Fitting a Helical Minibinder to Ribosome-Binding Factor A

A surface that mixes charged, nonpolar and hydrogen-bonding groups poses a difficult chemical problem, because a partner must cover the nonpolar parts while compensating polar groups for the water they lose. The site considered here, on ribosome-binding factor A from a Gemmataceae bacterium, was of this kind. Charged and hydrophobic side chains lay together on its helices, beside strands that offered both side-chain and backbone groups. No binding was measured, and all structures and outcomes described here were computed.

The target had the sequence: MKQHRIARVSEAIREVAAETILFELGDPRIKNVTVTKAEVSGDLQKAKIYVSVMGTQKEQDLCMHGLKHSAGYLQSKLATRLQTRFTPTVTFIRDDGVKKSIEISRIINEALAQSRPDAQPSSAEGTADEAPVEG

The starting binder, 65 residues long, had the sequence: NEEELEAIYRSLQRLWRKLKRRYRRARARGASSARIRRLRIMLRNLEDFLAYYKQQIIEARRAAQ

Modelled complex:
Amino acid sequence: MKQHRIARVSEAIREVAAETILFELGDPRIKNVTVTKAEVSGDLQKAKIYVSVMGTQKEQDLCMHGLKHSAGYLQSKLATRLQTRFTPTVTFIRDDGVKKSIEISRIINEALAQSRPDAQPSSAEGTADEAPVEG
Amino acid sequence: NEEELEAIYRSLQRLWRKLKRRYRRARARGASSARIRRLRIMLRNLEDFLAYYKQQIIEARRAAQ
Repeated sequence: MKQHRIARVSEAIREVAAETILFELGDPRIKNVTVTKAEVSGDLQKAKIYVSVMGTQKEQDLCMHGLKHSAGYLQSKLATRLQTRFTPTVTFIRDDGVKKSIEISRIINEALAQSRPDAQPSSAEGTADEAPVEG
Repeated sequence: NEEELEAIYRSLQRLWRKLKRRYRRARARGASSARIRRLRIMLRNLEDFLAYYKQQIIEARRAAQ
């Protein structure tokens, strides 16, 4: 009963927040962010929106400031889309667990793209920094 | 857990499809280079998260076997 409604509301908050951030916030500070989870209190008064924010530390901090500045707009979108009697107060929480794995993958992929991977290992044309040390 | 990972993955797929459609429309309408570039950044970000969650689901399924 109330647990099913809380779960449905949490899922809807996650979806609305993700859509709003991607499609309706024009703040240039908000660009490398993904909503990973949302939680709502049992009385539907407070919502925590978990976000992974990529980029340099400065870019991440600017994105979080942009999100906080936009919290009122997001709260109004939630009120319209959920048609609830109460509009939850929104707090954005950094989710660093997923972010670290993706940051590592991006660094590796960018390094590979700059090095231009070849189909064969024997096509190294300058730097041999990747030579194996074991026999 | 695996069910939570699958729910997030499907949610991100729906957003990716919607964003991809917006990107294609923006290109067809001749939107500014800045708007197209921003849409490409957002698509790349979603695609990276989709790849991450897909891998996590595969690993969770193997650990359960």

In the starting model, the binder's first helix set Arg14 and Lys18 against target Glu15 and Glu19, respectively, while binder Leu15, Leu19 and Arg22 covered a patch formed by target Ala18, Leu22 and Phe23. From the second helix, binder Phe49 reached the target's strands and, together with binder Tyr52, met target Val98 and Ile102. Each round applied one or two replacements to the best design so far, called the template.

Round 1 tested Ser11Thr in the binder's first helix, and the calculations indicated that it favored complex formation. Serine had formed a hydrogen bond to target Arg14, whereas threonine lay against target Glu15. Elsewhere, binder Ile8 met target Arg14, binder Arg14 gained a salt bridge to target Glu19, and binder Leu15 reached target Phe23. Threonine keeps a hydroxyl and adds a methyl group, which may have seated the helix more snugly. The variant became the template.

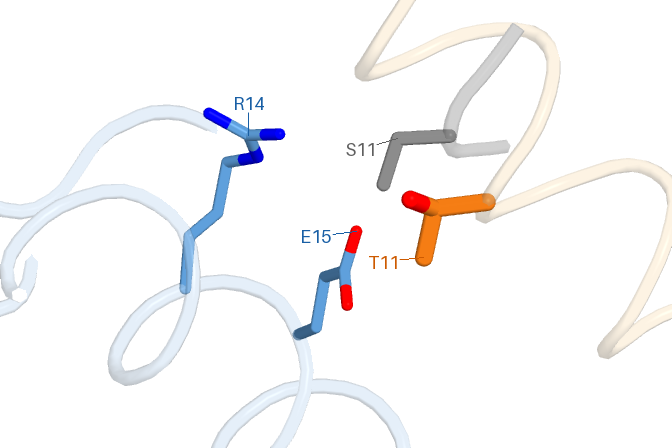
Ser11Thr is shown with the old side chain in gray, the new one in orange, and target Arg14 and Glu15 in blue. In every panel, a dashed line is a polar contact in that particular model; the discussion ignores those that don't recur across predictions.

Round 2 introduced Tyr52Val in the second helix, and relative to the template the variant was predicted to bind better. Tyrosine had touched target Val98, Ser101 and Ile102, and valine kept the latter two. The binder shifted, bringing its Ile8 onto target Thr36 and its Phe49 onto target Asn32 and Val33. In exchange, Phe49 left target Val98, and binder Asn45 lost its hydrogen bonds to target Thr34 and the backbone of target Val33. The smaller side chain perhaps let the binder settle more favorably against the strands. Val52 was carried forward.

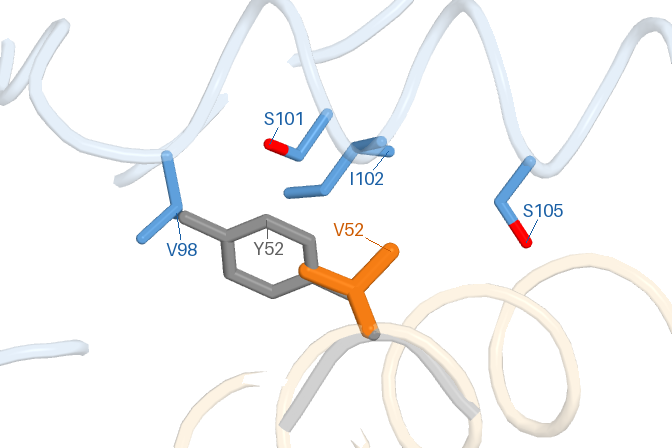
Tyr52Val is shown near target Val98, Ser101, Ile102 and Ser105, with the old binder superimposed on the new pose.

In round 3, Ile8Val in the first helix was compared with the template, and the computed outcome for binding was essentially flat. Isoleucine had contacted target Arg14 and Thr36, while valine, one carbon smaller, retained only Arg14 in a shifted pose. The contact with Thr36 therefore seemed to matter little. The template kept Ile8.

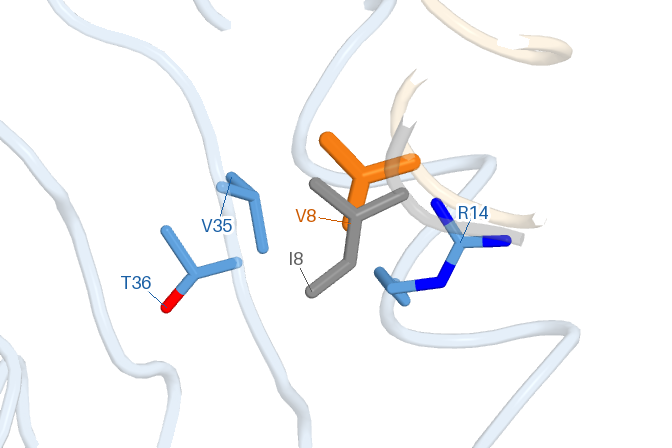
Ile8Val is shown with target Arg14, Val35 and Thr36.

What Arg22Asn did in round 4 was reduce predicted binding sharply. This first-helix arginine had rested against target Phe23, and with asparagine the binder could no longer be placed reliably. Arginine can lay its long chain and flat, charged end against an aromatic ring, which the short asparagine probably could not reach. The replacement was discarded.

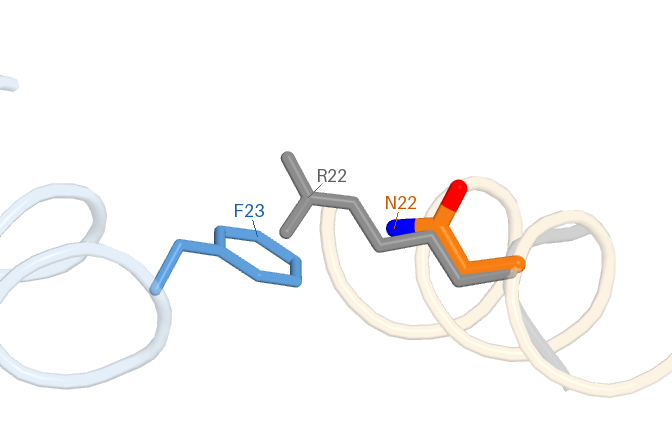
Arg22Asn is shown beside target Phe23, with the variant superimposed on the earlier pose.

Round 5 tested Leu19Ile in the first helix, which the calculations indicated strongly disfavored complex formation. Leucine had also leaned on target Phe23, and the variant yielded no dependable arrangement of the complex. The two side chains are isomers, but isoleucine branches closer to the backbone. The result suggested that shape mattered here as well as hydrophobicity, and Leu19 stayed.

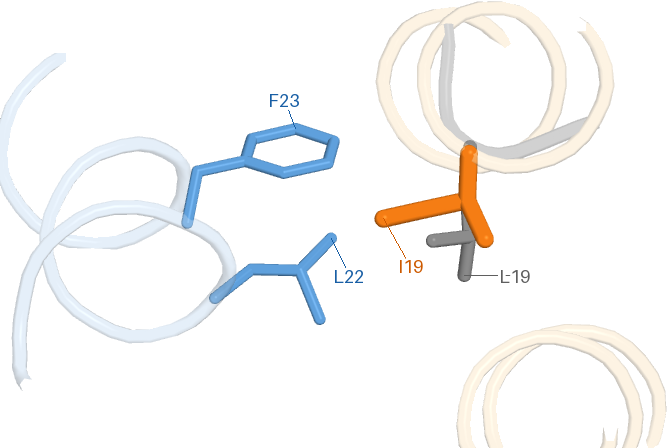
Leu19Ile is shown near target Leu22 and Phe23, with the variant placed in the earlier pose.

Round 6 combined Leu15Val in the first helix with Arg44Lys in the second, and relative to the template the pair was expected to bind far worse. Binder Leu15 had spanned target Ala18, Glu19 and Leu22, whereas binder Arg44 had no persistent partner on the target. The variant's position was too uncertain to assign new contacts. Shortening the leucine was the likelier cause, although the replacements were not tested separately. Neither was kept.

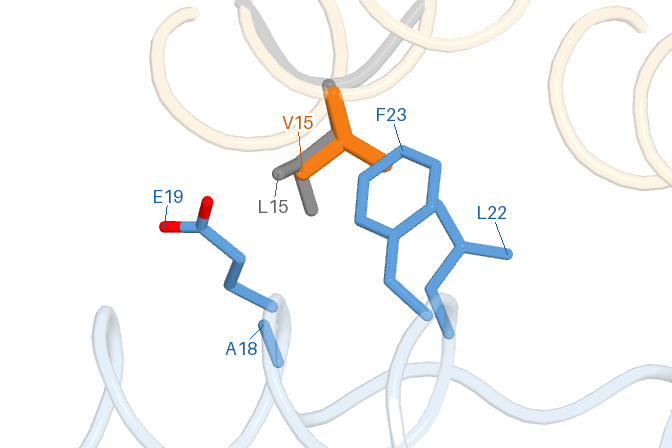
Leu15Val is shown with target Ala18, Glu19, Leu22 and Phe23, the variant being overlaid on the earlier pose.

In round 7, Phe49Glu in the second helix was set against the template, with a strongly negative computed outcome for binding. The phenyl ring had covered target Asn32, Val33, Thr34, Met54 and Ile102, but glutamate offered only a hydrogen bond to Thr34. As the binder moved, its Tyr53 met target Thr34, while its Met42, Asn45 and Val52 parted from target Leu22, Asn32 and Ser101, respectively. A carboxylate is costly to remove from water and was presumably a poor substitute for a broad nonpolar face. The template was unchanged.

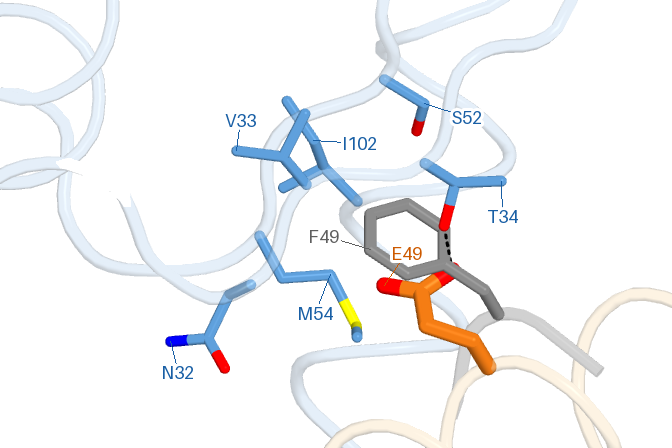
Phe49Glu is shown among target Asn32, Val33, Thr34, Ser52, Met54 and Ile102.

The effect of Lys18His in round 8 was to lower predicted binding greatly. This first-helix lysine had done double duty, forming a salt bridge with target Glu19 and lying along target Phe23. No trustworthy pose emerged for the variant. Histidine is shorter and mostly uncharged at neutral pH, so it was unlikely to fill both roles. Lys18 was retained.

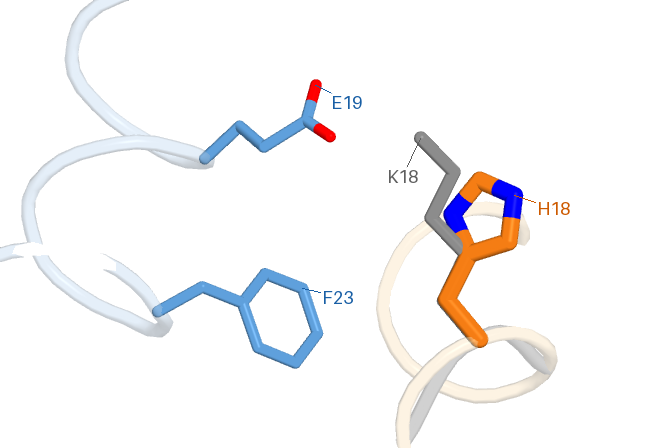
Lys18His is shown with target Glu19 and Phe23, the variant being superimposed on the earlier pose.

Round 9 tested Asp48Glu in the second helix, and the calculations indicated that it was roughly neutral toward complex formation. Aspartate had only grazed target Met54 and Arg106, and after a shift in pose glutamate only grazed target Asn32. Neither acid appeared to contribute much at this margin of the interface, and the template kept Asp48.

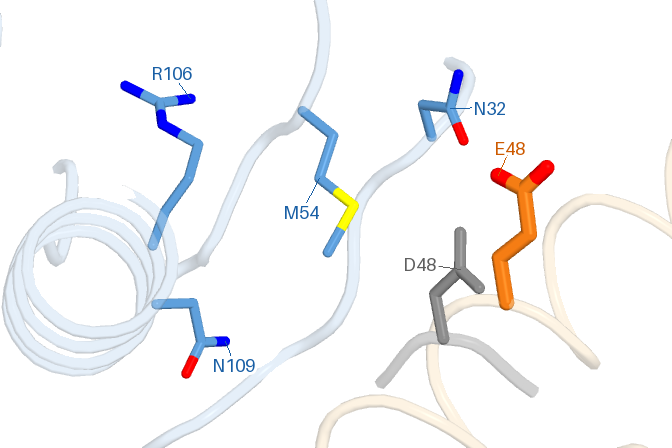
Asp48Glu is shown near target Asn32, Met54, Arg106 and Asn109.

Round 10 introduced Arg24Ser in the first helix, and the variant was predicted to bind about as well as the template. Neither side chain made lasting contact with the target. The pose shifted and binder Val52 slipped away from target Ser101, apparently at little cost. The replacement was not adopted.

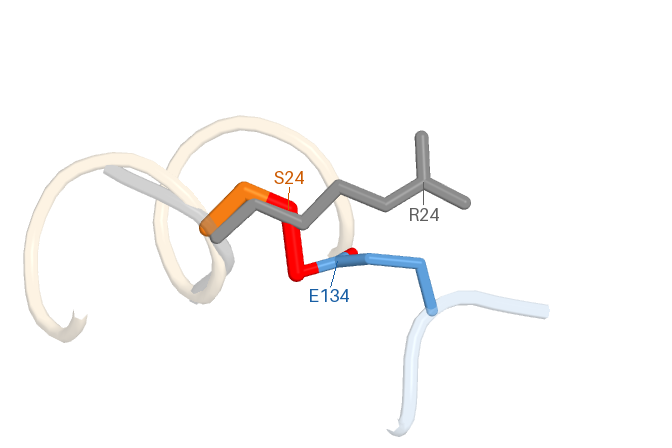
Arg24Ser is shown with target Glu134, the old binder being overlaid on the new pose.

In round 11, Arg27Val in the first helix and Phe49Trp in the second were compared jointly with the template, and the computed outcome was positive for binding. Binder position 27 had no regular target contact before or after. Tryptophan preserved the contacts with target Asn32, Val33, Thr34 and Met54, gave up Ile102, and added Ser52, Val53 and a hydrogen bond to Asn32. The pose shifted, and binder Val52 lost target Ser101. An indole has a larger face than a phenyl ring and carries an NH donor, which plausibly suited this partly polar surface, but its contribution was not isolated. Both replacements entered the template.

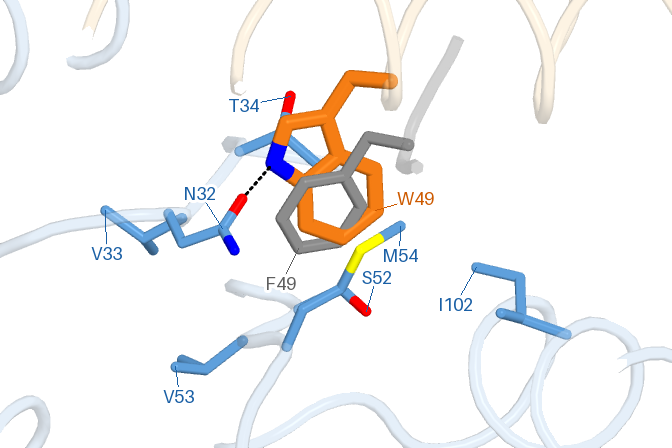
Phe49Trp is shown among target Asn32, Val33, Thr34, Ser52, Val53, Met54 and Ile102.

What Glu59Leu did in round 12 was leave predicted binding much as it was. Near the end of the second helix, neither glutamate nor leucine engaged the target consistently, so the added hydrophobic surface seemingly had nothing to cover. Glu59 remained.

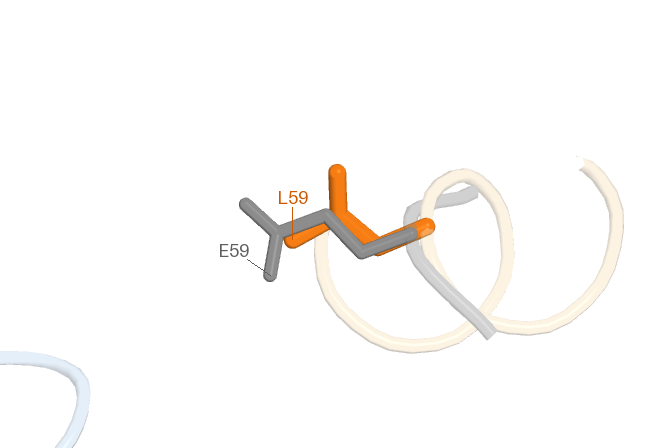
Glu59Leu is shown with no target residue near enough to be drawn.

Round 13 tested Leu12Tyr in the first helix, and the calculations indicated that it favored complex formation. Leucine had merely brushed target Thr34. Tyrosine lay against target Ala18 and Thr34 and formed a hydrogen bond to the backbone of target Val35. In addition, binder Leu15 contacted target Phe23, binder Tyr53 hydrogen-bonded to target Thr34, and binder Gln56 met target Ser101. The ring probably filled space between the target's helix and strand while delivering its hydroxyl to the backbone. This variant became the template.

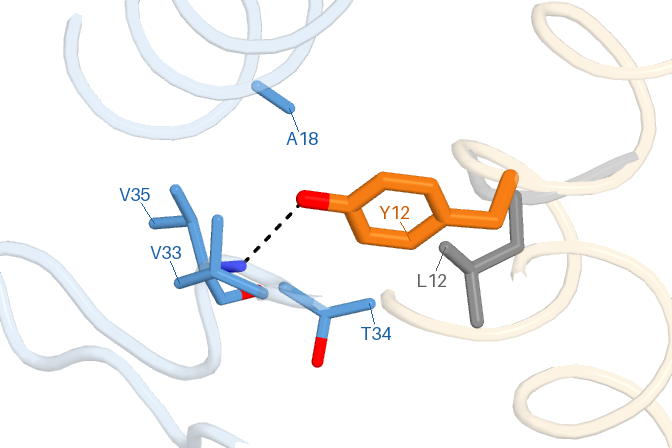
Leu12Tyr is shown with target Ala18, Val33, Thr34 and Val35, the old binder being superimposed on the new pose.

Round 14 introduced Arg61Phe in the second helix, and relative to the template the variant was expected to bind far worse. Neither residue held a stable contact with the target, yet the pose changed. Binder Asn45 and Trp49 both lost touch with target Asn32, and the tryptophan's hydrogen bond disappeared. The contacts did not explain how position 61 caused this movement. Arg61 was kept.

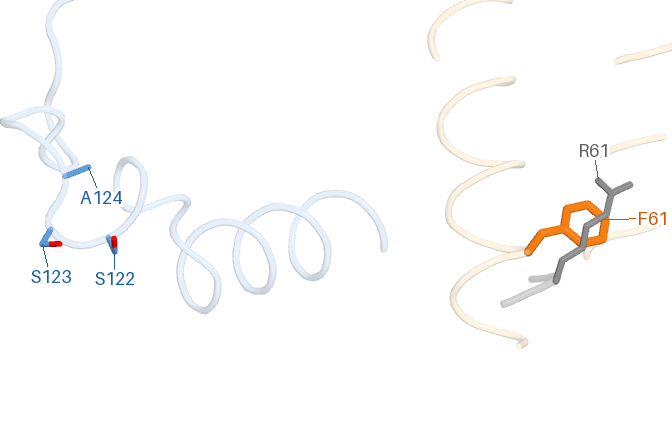
Arg61Phe is shown with target Ser122, Ser123 and Ala124.

In round 15, Ala51Val in the second helix was weighed against the template, and the computed outcome for binding was about level. Although the pose shifted, valine found no steady partner on the target, just as alanine had found none. The extra bulk apparently went unused, and Ala51 stayed.

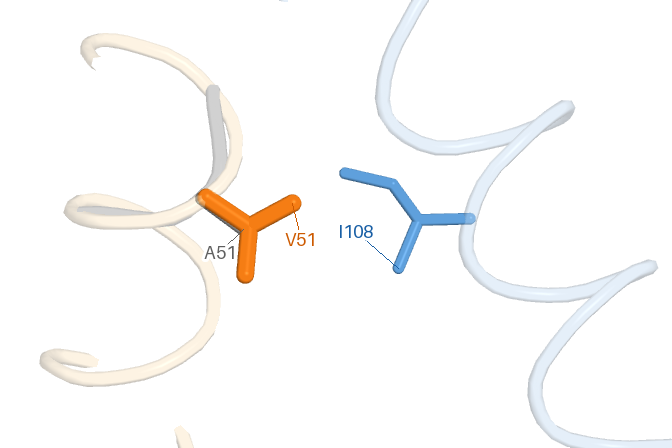
Ala51Val is shown near target Ile108, with the old binder overlaid on the new pose.

The joint effect of Lys54Gln and Glu59Arg, both in the second helix, was to leave predicted binding about the same in round 16. Binder position 54 made no sustained target contact in either form. Binder Glu59 had skimmed target Ser105 and Ile108, whereas arginine, in a shifted pose, formed hydrogen bonds to target Ser101 and Ser105. These bonds may have done little more than replace bonds to water. Neither replacement was carried forward.

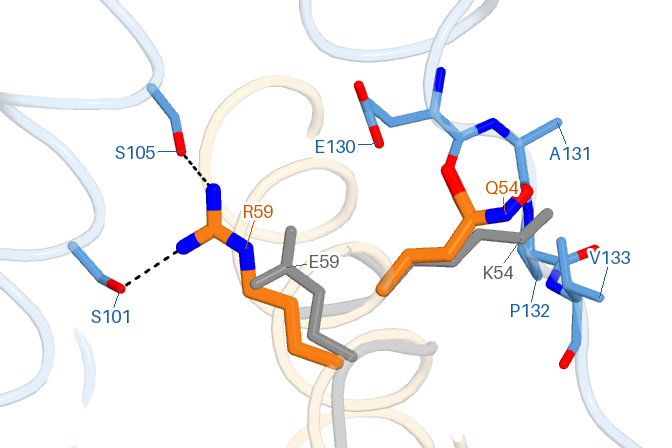
Glu59Arg and Lys54Gln are shown with target Ser101, Ser105 and Glu130 through Val133, the old binder being superimposed on the new pose.

The best design overall was thus the template from round 13, carrying Ser11Thr, Leu12Tyr, Arg27Val, Phe49Trp and Tyr52Val. It was predicted to bind far better than the starting design, and its interface was modelled with confidence.

Its sequence was: NEEELEAIYRTYQRLWRKLKRRYRRAVARGASSARIRRLRIMLRNLEDWLAVYKQQIIEARRAAQ

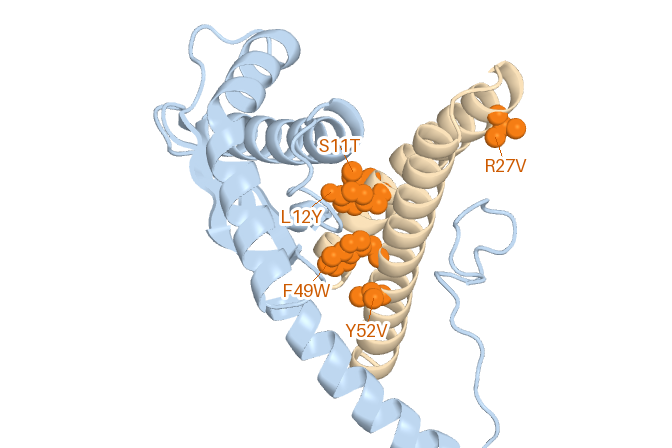
The whole final complex is shown with the target in pale blue, the binder in pale orange, and the side chains that differ from the start as orange spheres.

Taken together, the predictions favored a first helix that matched both the charges and the nonpolar patch of the opposing target helix. Binder Arg14 and Lys18 supplied long, positive side chains for target Glu15 and Glu19, with a small, hydroxyl-bearing threonine at position 11. Binder Leu15, Lys18, Leu19 and Arg22 surrounded target Phe23. At the target's strands, the predictions favored aromatic side chains able to form hydrogen bonds, namely binder Tyr12 and probably Trp49, although the latter was tested only alongside Arg27Val. At binder position 52, facing target Ile102, compact valine was preferred to tyrosine.

The predictions argued against shorter side chains at binder positions 18 and 22, branching near the backbone at 19 and probably 15, an acid at 49, and, for unclear reasons, phenylalanine at 61. Replacements at binder positions 8, 24, 48, 51, 54 and 59 brought no clear computed benefit. The modelled interface depended chiefly on a close fit around target Phe23, positive charge opposite the neighboring glutamates, and broad aromatic cover over the strands.